A binder for this cupin domain protein from Mycolicibacterium has to cope with a chemically mixed site, where strands and loops place nonpolar side chains among histidines and acids. Covering such a surface displaces water, and any polar group buried along the way needs a new partner.

The target sequence is: MLTDGWSGAELRRGETVVHHLWAFDAIPTPPSVGATASTDVAFDAPAGGTKWIITEMGPDVEAPLHKTATVDYGVIVAGSVRLGLETGSVDLTAGDVVLVGGAQHSWHAGPNGCVIATVLVGLPDEYEAENVPAQVDDHPAR

The starting design, a 65-residue minibinder, is: GVTHTFIYEGKLVSFTVEEEDITGDIIDGYYIVKVENDDYYFTLKILAELAQLADIPEMEIEKKQ

All structures and changes in binding here come from computation, not experiment. Each mutant is made from, and compared with, the best design so far, called the incumbent.

## E9D and L50Y

The predicted affinity conferred by E9D and L50Y exceeds that of the starting design, and this mutant becomes the incumbent. The start has no reliable placement on the target. Now the binder's loop residue Y50 rests against target H66, while D9, also in a loop, makes no lasting contact. An aromatic ring suits a histidine neighbor, so Y50 is the likelier contributor, but neither mutation is tested alone.

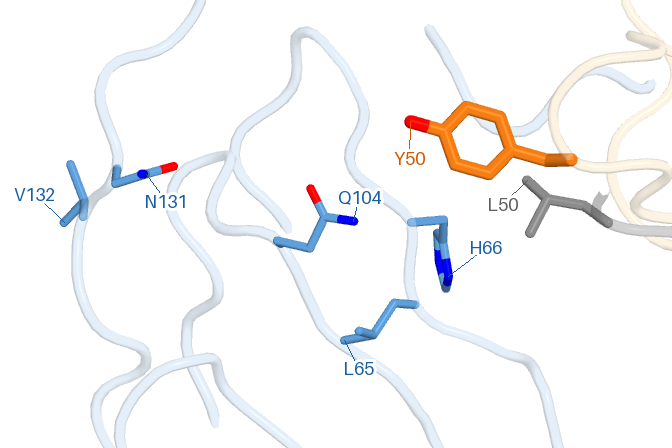
L50Y near target L65, H66 and Q104, with the old side chain gray, the new one orange and target residues blue. Here and below, any dashes link polar atoms that lie close in one sampled model; the text goes by what most predictions agree on, which may be fewer bonds.

## F6N

F6N is predicted to be unfavorable for binding. In the binder's first strand, F6 lies against target V41. Asparagine instead meets target S38 and hydrogen bonds to its backbone, while binder T5 gains packing with target H19. The new polar contact probably cannot repay the loss of nonpolar burial.

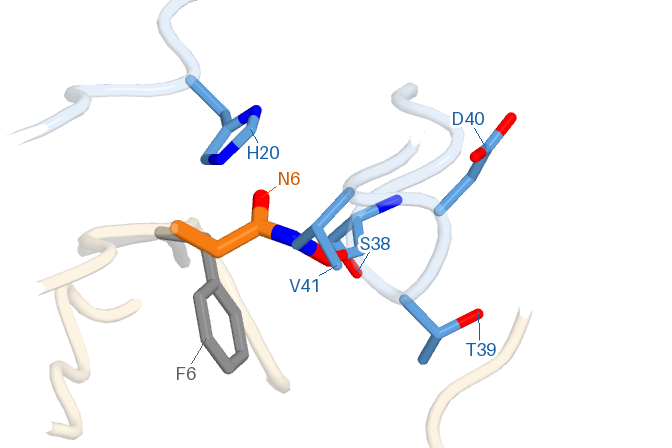
F6N beside target S38, T39 and V41.

## F6I and L12F

The F6I, L12F mutant is one to drop, as it is expected to bind far worse. It has no dependable docked position. F6 covers target V41 in the incumbent, whereas L12, in the second strand, has no steady partner. Losing the ring at position 6 is thus the stronger suspect, though L12F may share the blame.

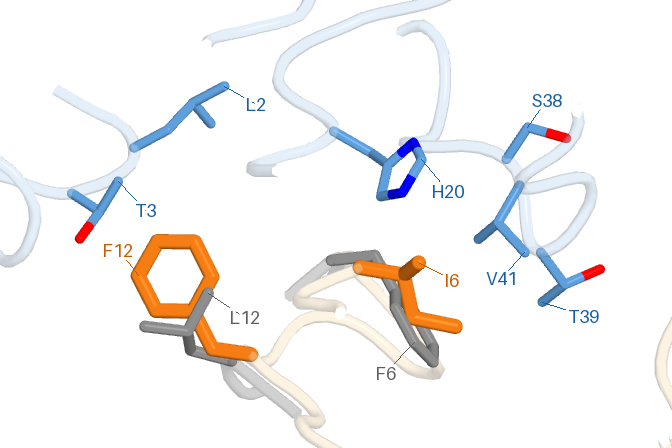
F6I and L12F laid onto the earlier pose, with target L2, T3, T39 and V41.

## H4Y

The computed affinity conferred by H4Y trails that of the incumbent by a wide margin. The binder's first-strand H4 touches target V18 and H20 and hydrogen bonds to H20; with tyrosine, no convincing complex forms. The longer side chain may neither fit the space nor reproduce the bond made by the imidazole.

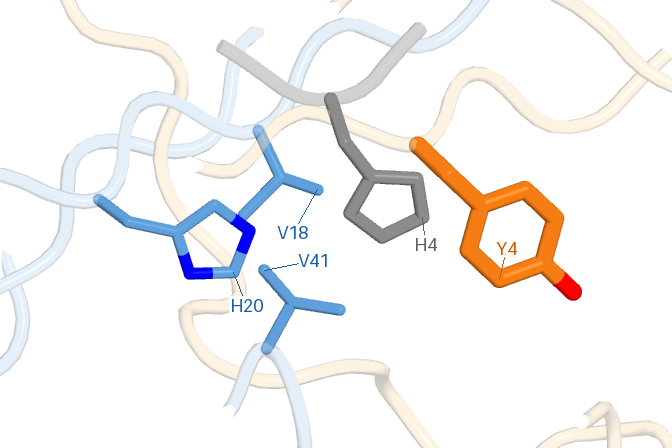
H4Y overlaid on the earlier pose, with target V18, H20 and V41.

## A54Y

A54Y is modelled as strongly unfavorable for binding. The methyl group of A54, in a binder loop, sits against target F43, and the mutant cannot be placed reliably. Although two aromatic rings can pair well, there is probably too little room for one here.

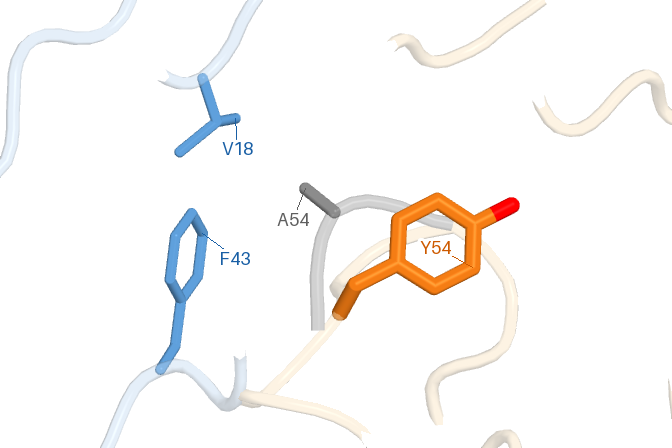
A54Y laid onto the earlier pose, next to target V18 and F43.

## T3Q

The T3Q mutant is discarded, with far weaker predicted binding. Binder T3 pairs its backbone with target T16 and V18, as neighboring strands do in a sheet, and leans on target V17. With glutamine the binding mode becomes uncertain. A flexible, polar amide is plausibly a poor companion for that valine.

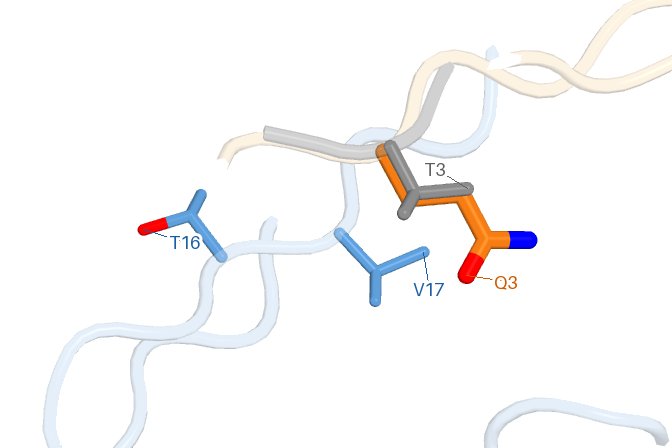
T3Q superposed on the earlier pose, beside target T16 and V17.

## T3N

With T3N, predicted affinity falls far behind the incumbent's. Again no trustworthy complex replaces the strand pairing and the contact with target V17. Asparagine is shorter than glutamine, so the shared amide is a likelier problem than length. Asparagine also favors strands less than threonine does.

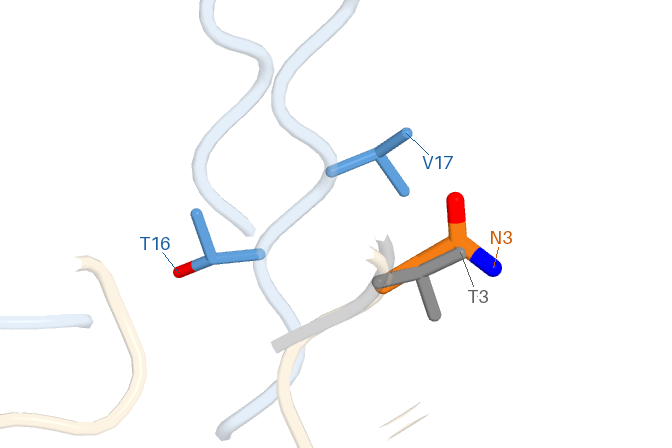
T3N laid onto the earlier pose, beside target T16 and V17.

## T5A

T5A is computed to be highly unfavorable for binding. Binder T5 continues the backbone pairing with target V18 and H20 and also hydrogen bonds to target H19. The alanine mutant finds no settled position. A lone methyl probably offers H19 too little, and alanine's weak preference for strands may loosen the pairing.

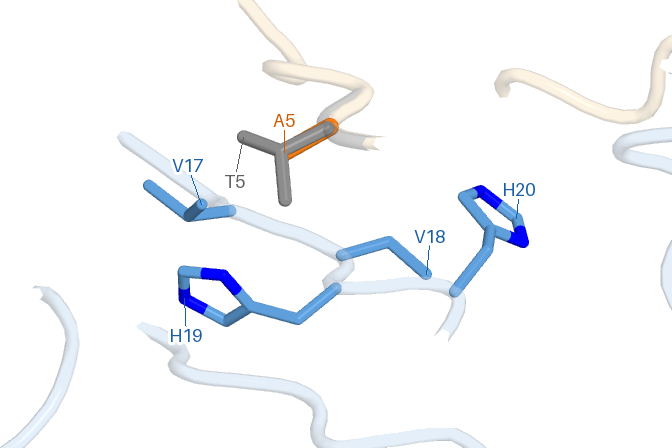
T5A overlaid on the earlier pose, along target V17, V18, H19 and H20.

## G1Y and V2W

The G1Y, V2W mutant is set aside because it is predicted to bind worse. At the tip of the first strand, Y1 keeps the backbone bonds to target G14 and T16 and adds contact with E15. W2 touches target T16, as valine does, and also reaches V18 and F43. Binder L53 gains target P64, but binder T5 loses its hydrogen bond to target H19. With so much added packing, the contacts do not clearly explain the decline.

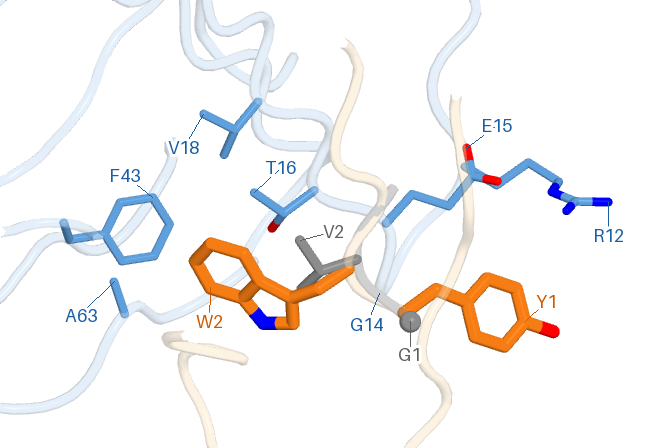
G1Y and V2W among target G14, E15, T16, V18 and F43.

## T3M

The modelled affinity conferred by T3M roughly equals that of the incumbent, which stays. Methionine preserves both the backbone bonds to target T16 and V18 and the packing against V17. Position 3 apparently needs no hydroxyl and accepts a long side chain if it is nonpolar.

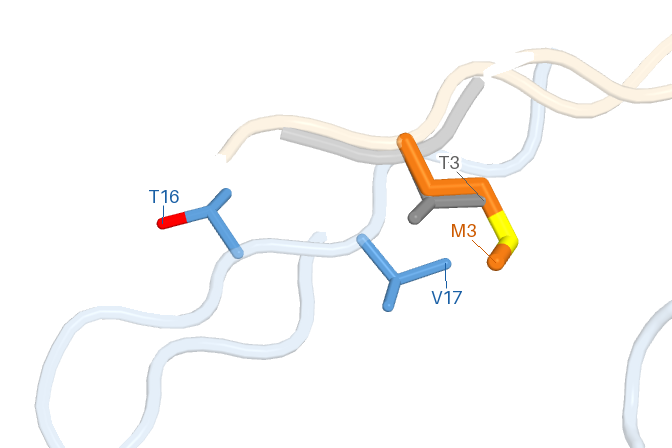
T3M beside target T16 and V17.

## I7P and A54E

Together, I7P and A54E are predicted to be unfavorable for binding. In the incumbent, I7 meets target A37 and A54 meets target F43. The mutant shifts, leaving P7 grazing target H20, and E54 in only faint contact with target V18, H20 and A63. Binder Y50 gains a bond to the target K67 backbone and binder I56 reaches target H20, but binder T5 loses its bond to H19 and binder D55 releases F43. Proline may distort the strand, and glutamate may resist a nonpolar setting; the effects cannot be separated.

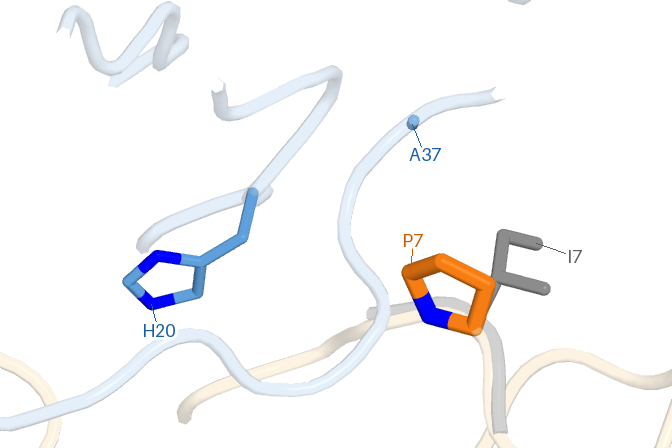
I7P near target H20 and A37.

## I32E and A54Q

The I32E, A54Q mutant is rejected, with much poorer computed binding and no credible docking. I32, in the third strand, has no steady target contact, though a charge there could disturb the binder's fold. A54Q enlarges the residue facing target F43, so crowding is also plausible, as with the other replacements of this alanine.

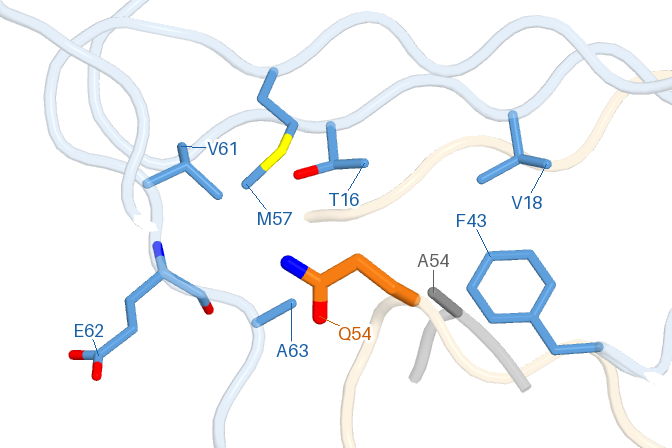
A54Q laid onto the earlier pose, among target V18, F43 and A63.

## T3I

The predicted affinity with T3I is about level with the incumbent's, so threonine is retained. Isoleucine keeps the strand pairing and the contact with target V17, although binder V2 loses touch with target T16. Threonine, methionine and isoleucine can all present nonpolar surface to V17, which may be what sets them apart from the amides.

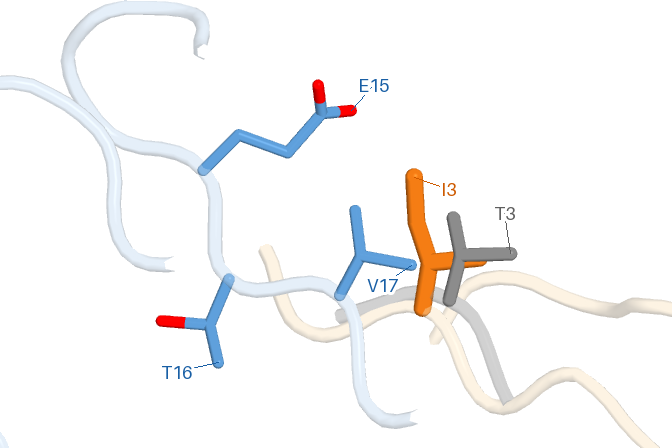
T3I beside target E15, T16 and V17.

## P57K

P57K is predicted to be strongly favorable for binding, and this mutant is the new incumbent. Proline, in the binder's fifth strand, only brushes target A42, whereas lysine forms a salt bridge with target D44. The charge pair is the likely source of the gain, and relief from proline's backbone constraint may also help.

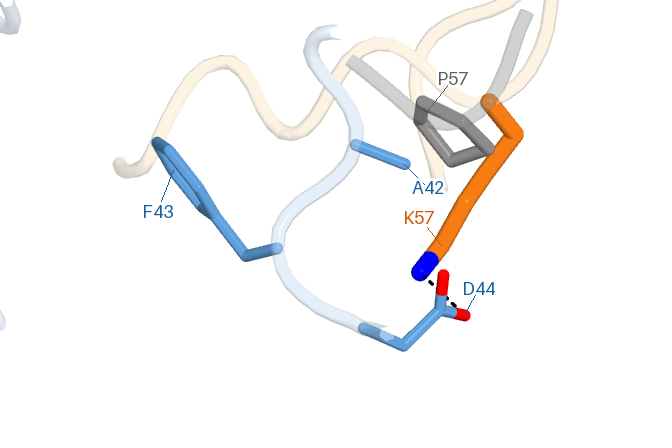
P57K with target A42, F43 and D44.

## D55F

The D55F mutant is one to leave behind, with far worse modelled binding. The binder's loop residue D55 lies against target F43 and hydrogen bonds to its backbone. Phenylalanine keeps the packing and adds target T68, but cannot make that bond. Binder I56 switches its backbone bond from target A42 to F43, while binder Y50 gains a bond to the target K67 backbone and binder L53 meets target P64. The aspartate probably holds the loop in a register that these extra contacts cannot replace.

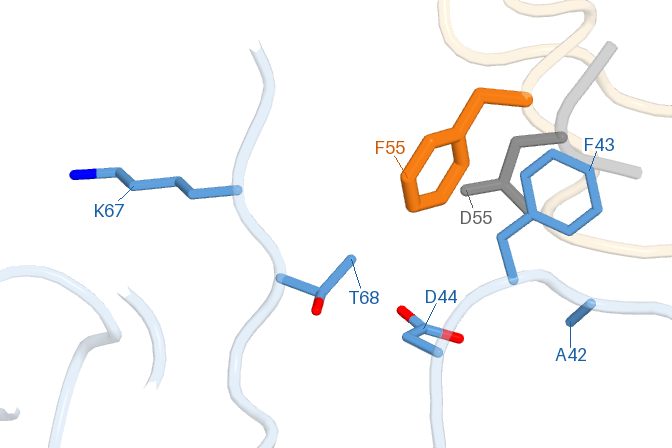
D55F near target A42, F43 and T68.

## G1A and H4N

The expected affinity conferred by G1A and H4N trails that of the incumbent. A1 keeps the backbone bonds to target G14 and T16. N4 still touches and hydrogen bonds to target H20, but lacks the contact with target F43 that H4 makes in this incumbent. Binder D55 and I56 lose their bonds to the target backbone, although binder L53 gains target P64. The histidine ring may help seat the binder's loop, but G1A cannot be excluded as a cause.

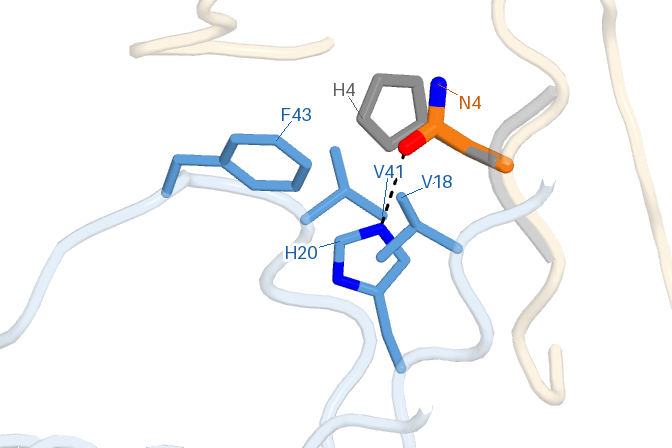
H4N among target V18, H20, V41 and F43.

## V2N and I56E

The combination of V2N and I56E is computed to be very unfavorable for binding. Binder V2 rests on target T16, while binder I56 covers target V41 and pairs its backbone with A42. The mutant has no well-defined placement. Both mutations make a nonpolar contact residue polar, and a carboxylate beside V41 could be especially costly.

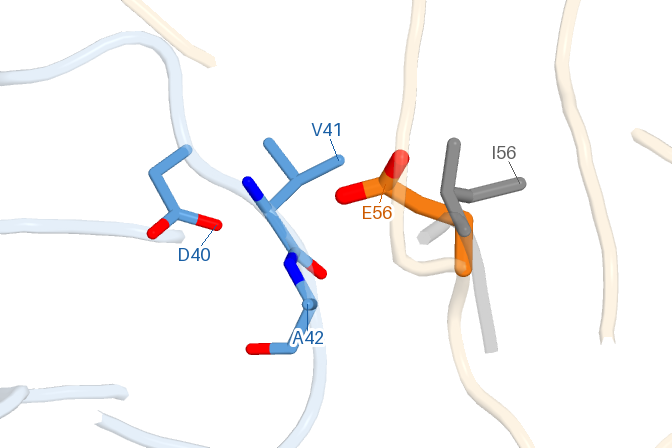
I56E overlaid on the earlier pose, near target D40, V41 and A42.

## T5K and I7V

The T5K, I7V mutant is a keeper, predicted to bind the target better. K5 retains threonine's backbone bonds to target V18 and H20 and its packing on H19, then adds contact with V17 and a salt bridge to target D4. Where I7 sits against target A37, V7 only skims M1, L2, A37 and T39. Binder L12 also gains contact with D4. Lysine seems the likelier contributor, with a nonpolar stem and a charged tip both in use, but it is not tested alone.

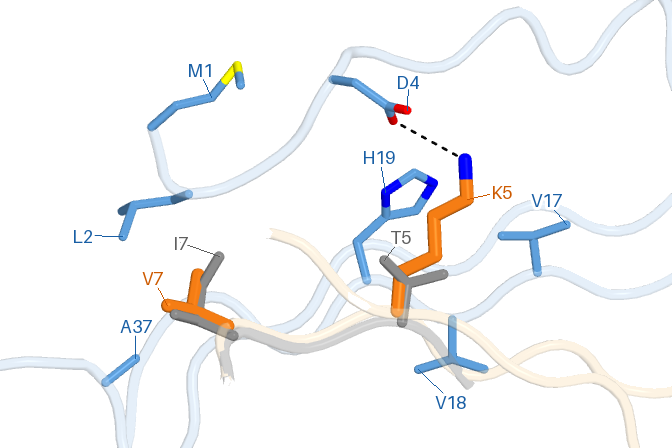
T5K and I7V with target D4, V17, H19 and A37.

## The resulting design

The best design carries T5K, I7V, E9D, L50Y and P57K. It is predicted to bind far better than the start, through a confidently modelled interface.

Its sequence is: GVTHKFVYDGKLVSFTVEEEDITGDIIDGYYIVKVENDDYYFTLKILAEYAQLADIKEMEIEKKQ

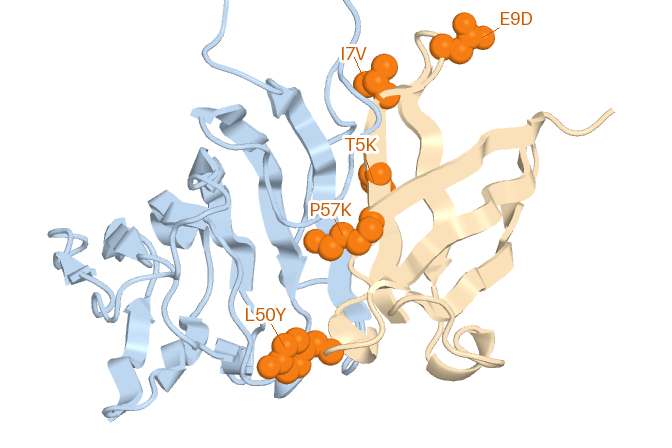
The whole complex, with the target pale blue, the binder pale orange and side chains that differ from the start as orange spheres.

The predictions favor a binder whose first strand pairs, through the backbone at positions 1, 3 and 5, with the target from G14 to H20. Position 3 suits threonine or a nonpolar side chain against target V17. Position 4 favors histidine against target H20, and position 6 phenylalanine against target V41. Position 5 appears to need a side chain that engages target H19, with lysine also reaching D4.

A second stretch of the binder holds the target's loops. Here the favored design has Y50 on target H66, a small residue at 54, D55 bonded to the target F43 backbone, nonpolar I56 and M59 on target V41, and K57 paired with target D44.

The predictions argue against amides at 3, tyrosine at 4 or 54, alanine at 5, and giving up the ring at 6 or the aspartate at 55. Paired mutations also cast doubt on large aromatics at 1 and 2, proline at 7, and polar replacements at 2 and 56. More packing alone is no guarantee of a predicted gain: the favored pattern keeps the hydrogen bonds to the target backbone, covers the target's valines and places lysines within reach of its aspartates.